The target is the 3' DNA-binding domain-containing protein of primosomal protein N' from Gammaproteobacteria; the sequence used may cover only one domain. Its binding site combines strands and loops, including the stretch from K16 to E21, the side chains of H43, Y45 and V56, the segments E66 to L70 and K80 to R83, and the C-terminal residues R115 to W119.

Target sequence: MSLMSSVNRLSSEKFKCHECEVDLSNDEVQHTWKCPTCKSLVHIYAEDIESKTKIVLLRKPASEIEDGDLVHLPGGLTKKSYRVLGVNKKGDKLGLGLEGYGQYLVSPEEPINCRTGAW

Starting design, a 90-residue minibinder: NIIKEVKVFLNGKEIKILRGLKTGSTYTVKIKGSLFSKIEIEIKQTKKGKQYLKLFFYDKNNKLLEKQMIFPGMKAIAEADSIEIIIKAN

Predicted structure:
């Protein structure tokens, strides 16, 4: 099982490649969170029924995080997003500078949930 | 018309409906919000295809606060003192 498959997730997720305009299954995307056809990041329509949270995520390794991305900390998918102010190398890890939180140290290959919208 | 209907909400109240948005066209929505106002924008109806909106949120000083891209079935959410939104249909 890849590290990508173990990422923090809400209990209900639906996957769509907006580039190809196709719905995808968890099995088709769970190792990369990218469309197997075009390799674009898959839009993940996630829902937590208890909290009525409906968010749309892009899920990618920390090495692909850019300034301005809105990230969620582990276990925080129903909480606020944090804007990335910068990304710095810290030995074998990356330091994600999160506005209002501080620095979040993470391995470059760690899957990060990035909020891109709601639904 | 590629995007048939787009709705804009301020603090949960619908304040604008744009209809018949054409690819390449730009639309402006001015908002009388305050600090921490919640702005939501959603695509309500489209034709099939690769249709989306590019959204540019500006504050009262014409400073670009953020850019977002939304597809049919998504909502854009912004929380700020945005007073002008540029909507570019694609």
């Amino acid at each position: 099982m890849s590290l990508m498959s173990s990422v923090n997730r809400l209990s209900s997720e639906k996957f769509k490649c907006h580039e190809c305009e196709v719905d995808l299954s968890n099995d088709e995307v769970q190792h990369t969170w990218k469309c197997p056809t075009c390799k674009s990041l898959v839009h993940i329509y996630a829902e937590d029924i208890e909290s009525k949270t409906k968010i749309v995520l892009l899920r990618k390794p920390a090495s692909e995080i850019e300034d301005g991305d809105l990230v969620h900390l582990p276990g925080g998918l129903t909480k606020k997003s944090y804007r990335v102010l910068g990304v710095n190398k810290k030995g074998d890890k990356l330091g994600l500078g999160l506005e209002g939180y501080g620095q979040y140290l993470v391995s470059p290959e760690e899957p990060i949930n990035c909020r891109t919208g709601a639904w | 018309n590629i995007i048939k209907e787009v709705k804009v909400f301020l603090n949960g109240k619908e304040i604008k409906i744009l209809r018949g948005l054409k690819t390449g066209s730009t639309y402006t929505v001015k908002i009388k919000g305050s600090l921490f106002s919640k702005i939501e924008i959603e695509i309500k109806q489209t034709k099939k295809g690769k249709q989306y909106l590019k959204l540019f949120f500006y504050d009262k000083n014409n400073k670009l606060l953020e850019k977002q891209m939304i597809f049919p079935g998504m909502k854009a959410i912004a929380e700020a003192d945005s007073i002008e939104i540029i909507i570019k249909a694609n």

All structures and binding effects described here come from computation, and none has been measured.

In the starting design, binder F71 rests against target H18 and H43, and binder M74 against target H43, Y45, V56 and T116. Binder K75 pairs backbones with target A118, which binder I77 also touches. Salt bridges join binder K50 to target E19 and binder E66 to target R83. Each variant is compared with its parent, the best design up to that point.

## Variant 1: M69I and F71K

Following M69I and F71K, the binder is predicted to bind far more weakly. In the parent, M69 on strand 6 only grazes target T116, while the loop residue F71 lies against target H18 and H43. The variant has no reliable modelled pose. Trading an aromatic ring for a flexible, charged chain may spoil the histidine contact, but the two swaps cannot be judged separately.

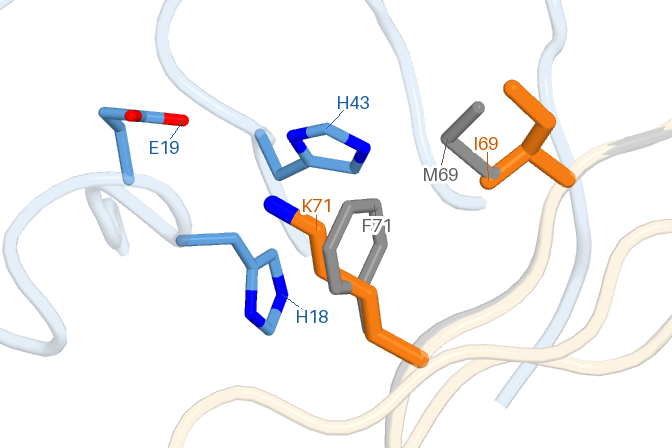
F71K and M69I overlaid on the parent's pose near target H18, E19 and H43, with old side chains gray, new ones orange and target residues blue. Throughout, dashed lines are the polar contacts of just the one model drawn; some don't hold up in repeat predictions, and the text doesn't count them.

## Variant 2: M69E

The computed effect of M69E on binding is unfavorable. The new residue gains a hydrogen bond from its backbone to target T116, but binder K50 loses its salt bridge to target E19 and binder I77 leaves target A118. A carboxylate is costly to shield from water, which may make it a poor substitute for methionine here.

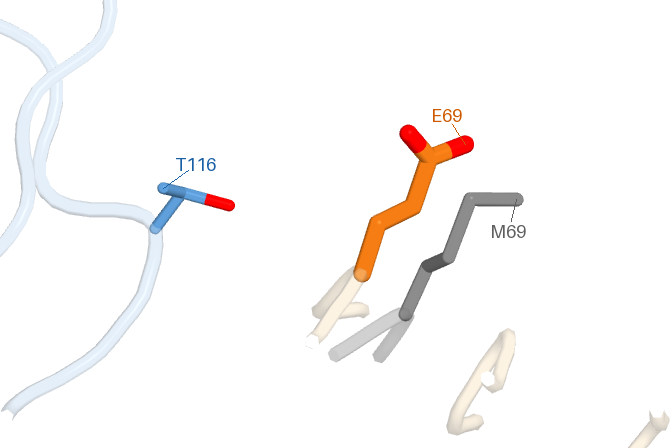
M69E beside target T116.

## Variant 3: I77K

With I77K, the binder's predicted hold tightens greatly. On strand 7, isoleucine lies against target A118; lysine instead makes a backbone hydrogen bond to target R115. Elsewhere, binder K50 gives up its bonds to target E19, while binder T46 and K47 engage that residue and binder K48 bonds to the backbone of target C20.

A backbone bond does not require lysine, so the gain may reflect a resettling of the whole binder. This variant becomes the parent.

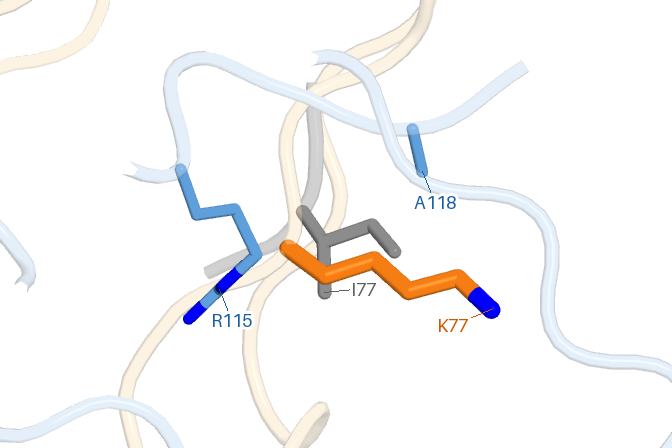
I77K with target R115 and A118.

## Variant 4: K30N and F36I

Were the binder to take on K30N and F36I, the expected result would be a large loss of binding. K30, on strand 3, has no lasting target contact, and the loop residue F36 only brushes target R83. The variant yields no dependable pose. Such sparse contacts do not explain the loss, though the binder's own fold could be affected.

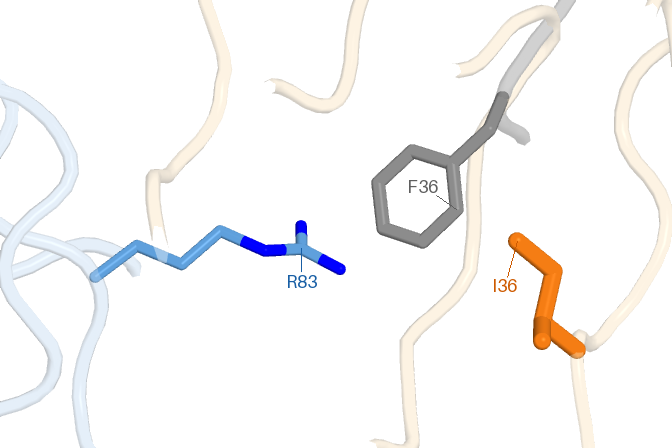
F36I overlaid on the parent's pose near target R83.

## Variant 5: N1Q and M69E

The prediction for N1Q with M69E is a large loss in affinity. Binder residue 1 stays clear of the target in both forms. In this parent, M69 makes backbone hydrogen bonds with target T116; glutamate keeps them and adds a bond to target H43. However, binder T46, K47 and K48 all release target E19 and C20, with only a K50 contact to E19 in exchange. A new local bond can thus accompany a poorer interface overall.

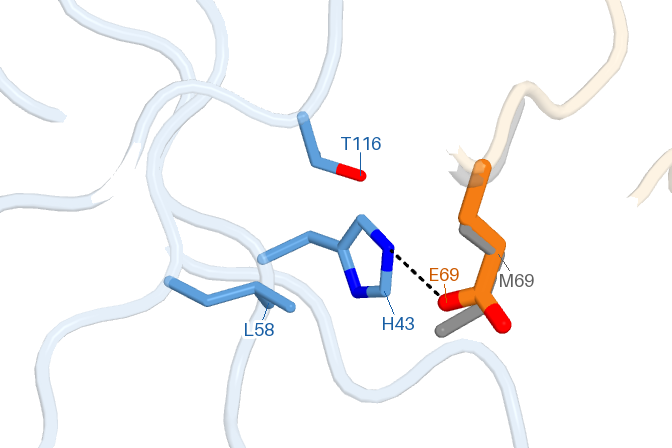
M69E among target H43, L58 and T116.

## Variant 6: E66A and K77F

Following E66A and K77F, modelled binding is far weaker. Binder E66, on strand 6, had touched target L70 and formed a salt bridge with target R83, while binder K77 had its backbone bond to target R115. No trustworthy pose remains. Alanine removes the charge and most of the side chain, and phenylalanine introduces a rigid ring; either could be responsible.

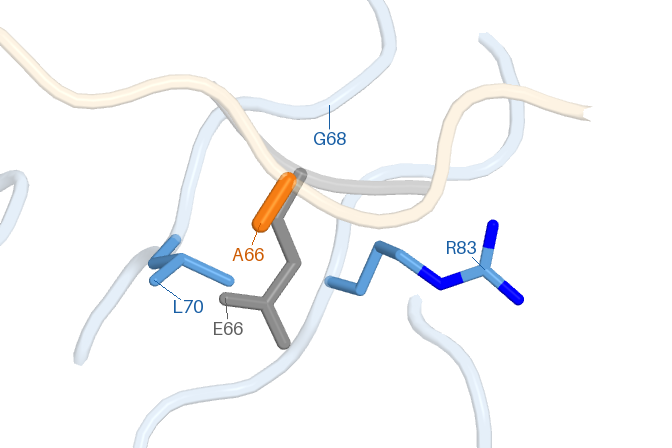
E66A near target G68, L70 and R83.

## Variant 7: M69E in the I77K parent

On its own, M69E has a strongly unfavorable predicted effect. The parent's backbone bonds to target T116 give way to a complex that cannot be placed with confidence. N1Q is therefore not needed for a loss like that of variant 5. Glutamate fares poorly in both parents, suggesting that this position disfavors a negative charge.

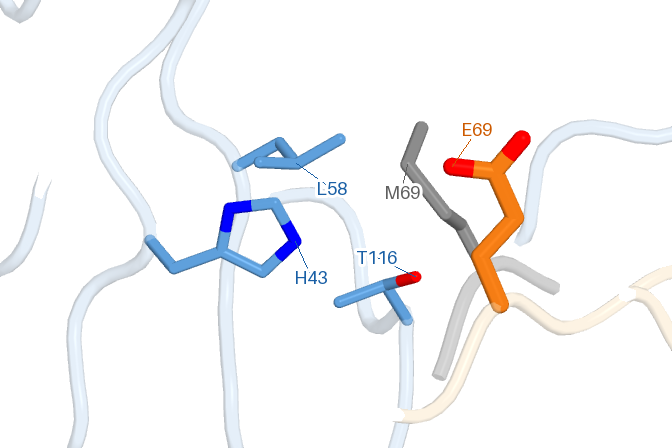
M69E with target H43, L58 and T116.

## Variant 8: L35Y and F36L

With L35Y and F36L, the computed hold loosens sharply. Both loop residues make only glancing contact with target R83 in the parent, and the variant has no convincing pose. As in variant 4, the contacts offer little explanation. Both variants remove F36, hinting at a structural role, but neither tests it alone.

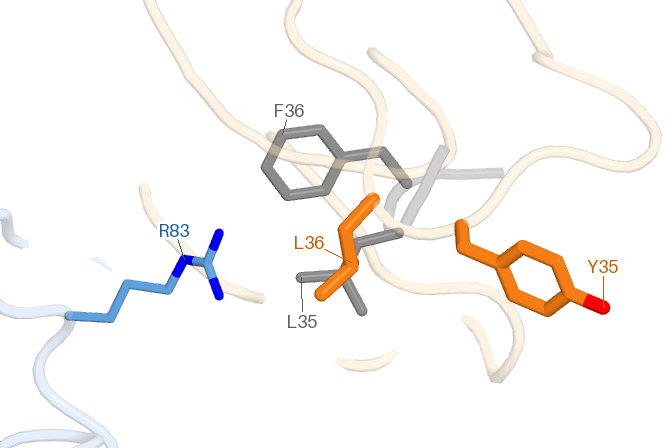
L35Y and F36L overlaid on the parent's pose near target R83.

## Variant 9: K67I and G73A

Adopting K67I and G73A is expected to cost a great deal of binding. Binder K67, on strand 6, forms a salt bridge with the target's E66, lies against target G68 and pairs with its backbone. Isoleucine retains only the backbone bond. Binder loop position 73 skims target W119 as either glycine or alanine.

Binder Q68 also loses contact with target L70 and T116, and M69 loses its backbone pairing with T116, although K50 gains a salt bridge to target E21. Removing a positive charge beside an acidic loop is a plausible cause, but alanine might also strain the binder's loop.

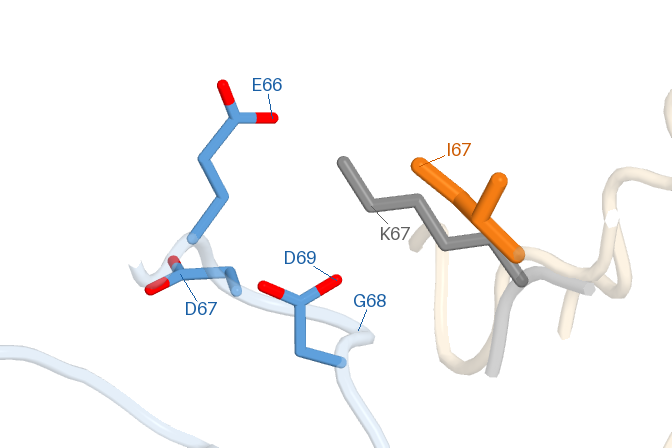
K67I beside target E66, D67, G68 and D69.

## Variant 10: K47R and Y52W

K47R with Y52W probably means a large loss in affinity, according to the prediction. The loop residue K47 bonds through its backbone to target E19, while Y52 on strand 5 has no persistent target contact. The variant gives no reliable pose. Both swaps preserve chemical class but add bulk, and the contacts do not reveal which is harmful.

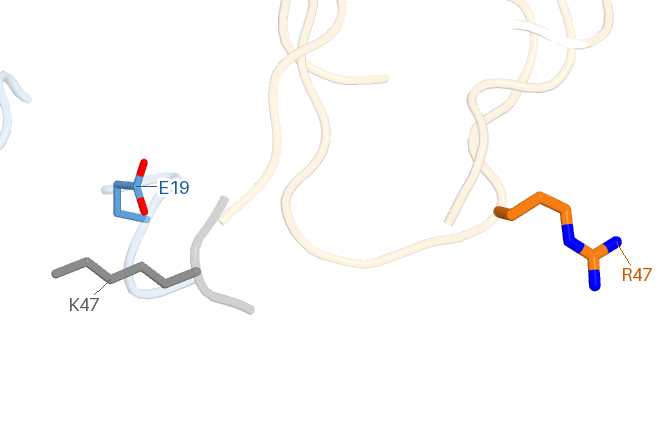
K47R overlaid on the parent's pose near target E19.

## Variant 11: T46R and M74V

Following T46R and M74V, the binder is predicted to bind much more weakly. T46, on strand 4, sits against target E19, and the loop residue M74 reaches target H43, Y45, V56, T116 and G117. No dependable pose survives. Short, branched valine probably cannot span the surface that methionine covers, although arginine could also crowd the E19 contact.

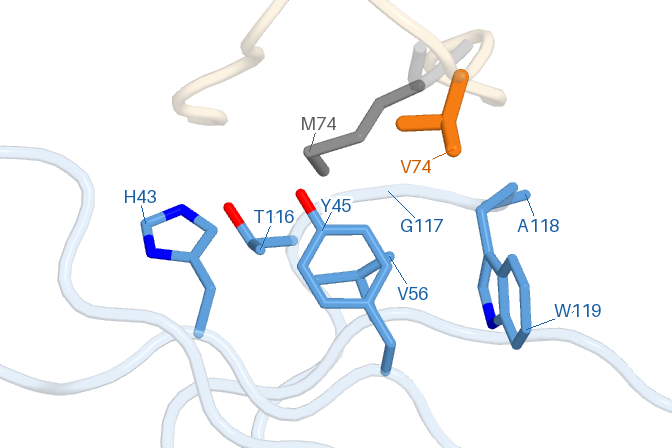
M74V overlaid on the parent's pose among target H43, Y45, V56 and T116 to W119.

## Variant 12: K77Y

The modelled effect of K77Y is strongly unfavorable. The backbone bond to target R115 dwindles to a faint touch, and binder T46, K47 and K48 lose their contacts with target E19 and C20. New bonds from binder K50 to target E19 and from binder L65 to target R83 do not compensate. This undoes much of the rearrangement seen with I77K, suggesting that lysine supports a seating that bulky hydrophobic residues do not.

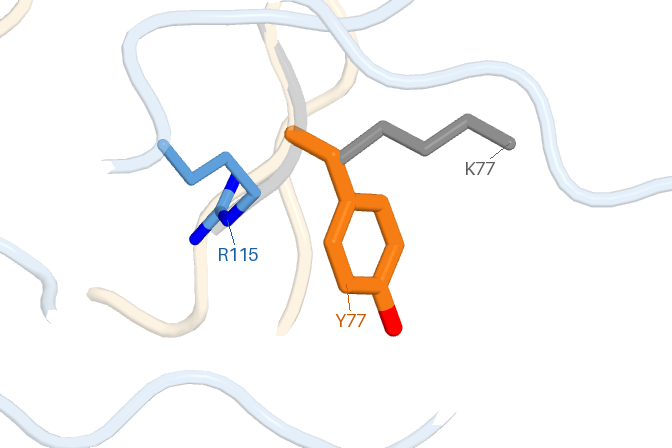
K77Y beside target R115.

## Variant 13: S37A and A76G

With S37A and A76G, the predicted hold tightens. Neither position, on strands 4 and 7 respectively, contacts the target steadily before or after. Binder E79 gains contact with target L70, while binder E66 loses its salt bridge to target R83. The benefit appears indirect; glycine might let strand 7 adjust, but neither swap is isolated. Both carry forward into the new parent.

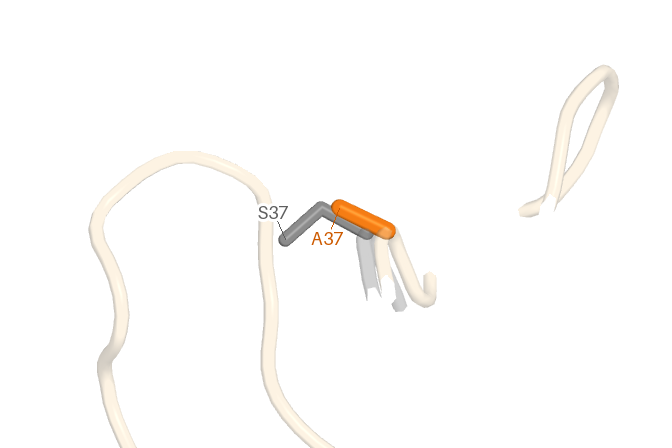
S37A, with no target residue close enough to be drawn.

## Variant 14: M69L

Were the binder to take on M69L, essentially no change in binding would be expected. Leucine preserves the packing against target H43 and the backbone bond to target T116, and adds a backbone bond to H43. Set against the glutamate variants, this suggests that a medium-sized nonpolar side chain suits the position. The parent keeps M69.

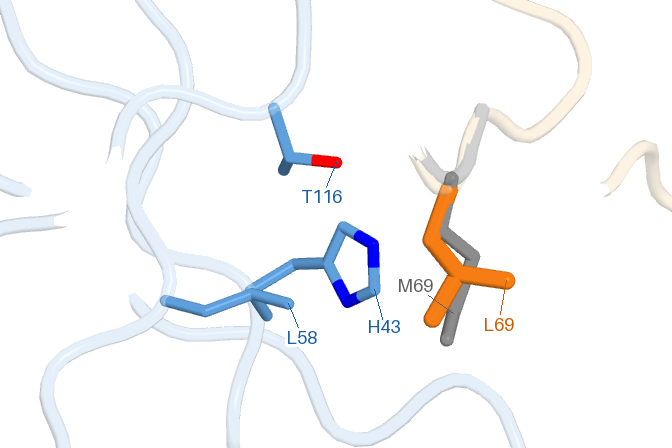
M69L among target H43, L58 and T116.

## Variant 15: K63D and E79L

The prediction for K63D with E79L is a loss in affinity. In a binder loop, K63 lies near the like charge of target R83; aspartate removes that proximity but makes no lasting contact. The loop residue E79 touches target L70, K80 and S81, bonds to the S81 backbone and forms a salt bridge with target R115. Leucine keeps only the packing on L70 and S81. The missing polar bonds are the likelier cause, though the swaps are tested only together.

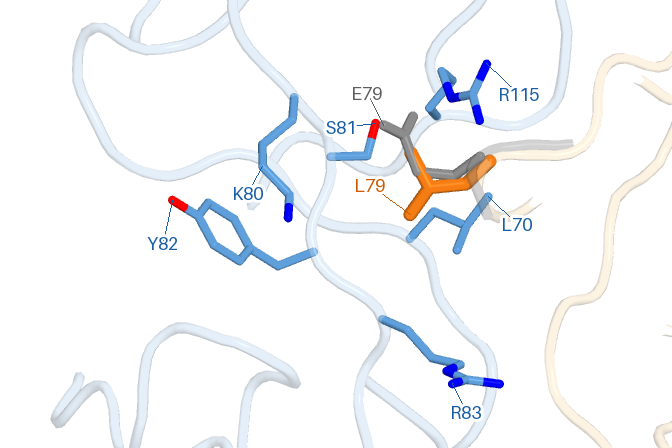
E79L among target L70, K80, S81, Y82, R83 and R115.

## Variant 16: K47Q

Following K47Q, the binder is predicted to bind about as strongly as before. Glutamine keeps the backbone bond to target E19 and adds a side-chain bond to that residue's backbone. The positive charge seems dispensable, as fits a contact made through the main chain. The parent keeps K47.

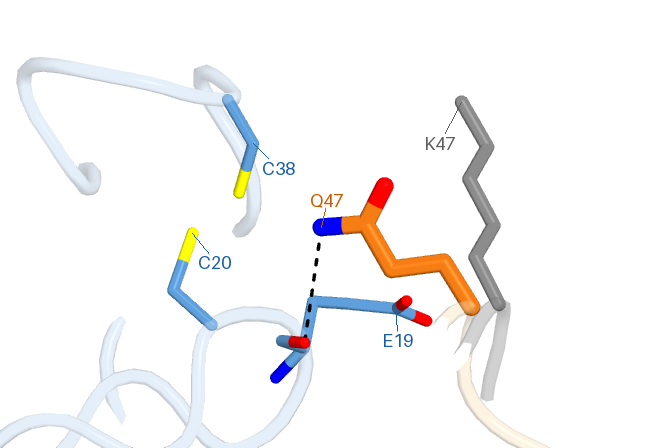
K47Q near target E19, C20 and C38.

## Variant 17: E66Y and K77E

The computed effect of E66Y with K77E is strongly unfavorable. Tyrosine at binder position 66 keeps the contact with target L70 and adds one with target R83. Glutamate at 77 exchanges the backbone bond to target R115 for a salt bridge and touches target G117. Meanwhile, binder E79 loses its packing on target L70 and S81. The two glutamates may compete for R115, though tyrosine could equally disturb the fit.

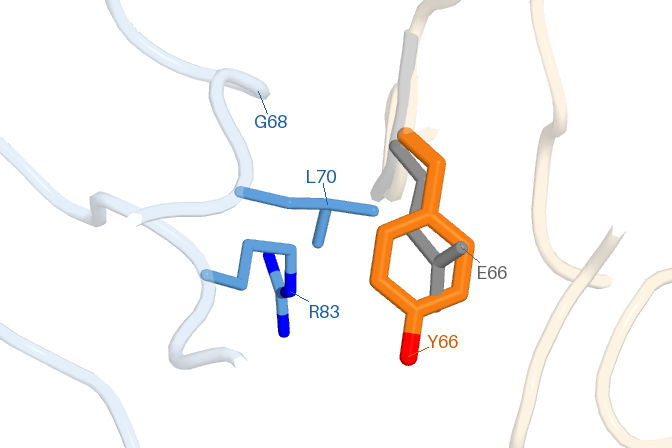
E66Y near target G68, L70 and R83.

## The resulting design

The best design is variant 13, which carries S37A, A76G and I77K. It has a confidently modelled interface and is predicted to bind far better than the starting design.

Final sequence: NIIKEVKVFLNGKEIKILRGLKTGSTYTVKIKGSLFAKIEIEIKQTKKGKQYLKLFFYDKNNKLLEKQMIFPGMKGKAEADSIEIIIKAN

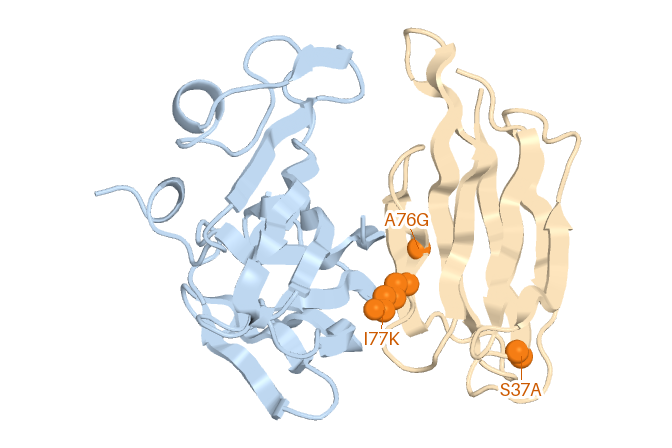
The final complex, with the target pale blue, the binder pale orange and the side chains that differ from the start as orange spheres.

## What this target wants

The predictions favor a binder that combines backbone hydrogen bonds with a nonpolar patch. Binder K67, M69, K75 and K77 make backbone bonds to target G68, T116, A118 and R115, respectively. Binder F71 and M74 cover target H18, H43, Y45 and V56, suggesting an aromatic ring at 71 and a long nonpolar chain at 74, although neither is changed alone. Position 69 accepts methionine or leucine.

Around this patch, the clearest predicted preference is for lysine at 77. The models also support lysine at 67, facing target E66 and D69, and glutamate at 79, facing target R115, on the weaker evidence of paired swaps. Binder residues 46 to 48 hold the target's E19 to E21 segment, with lysine or glutamine serving at 47. Alanine at 37 and glycine at 76 are favored as a pair.

The predictions argue against glutamate at 69 and tyrosine at 77, and call for caution in replacing F36 or binder E66. They also disfavor swaps that add a local bond while dislodging contacts elsewhere in the interface.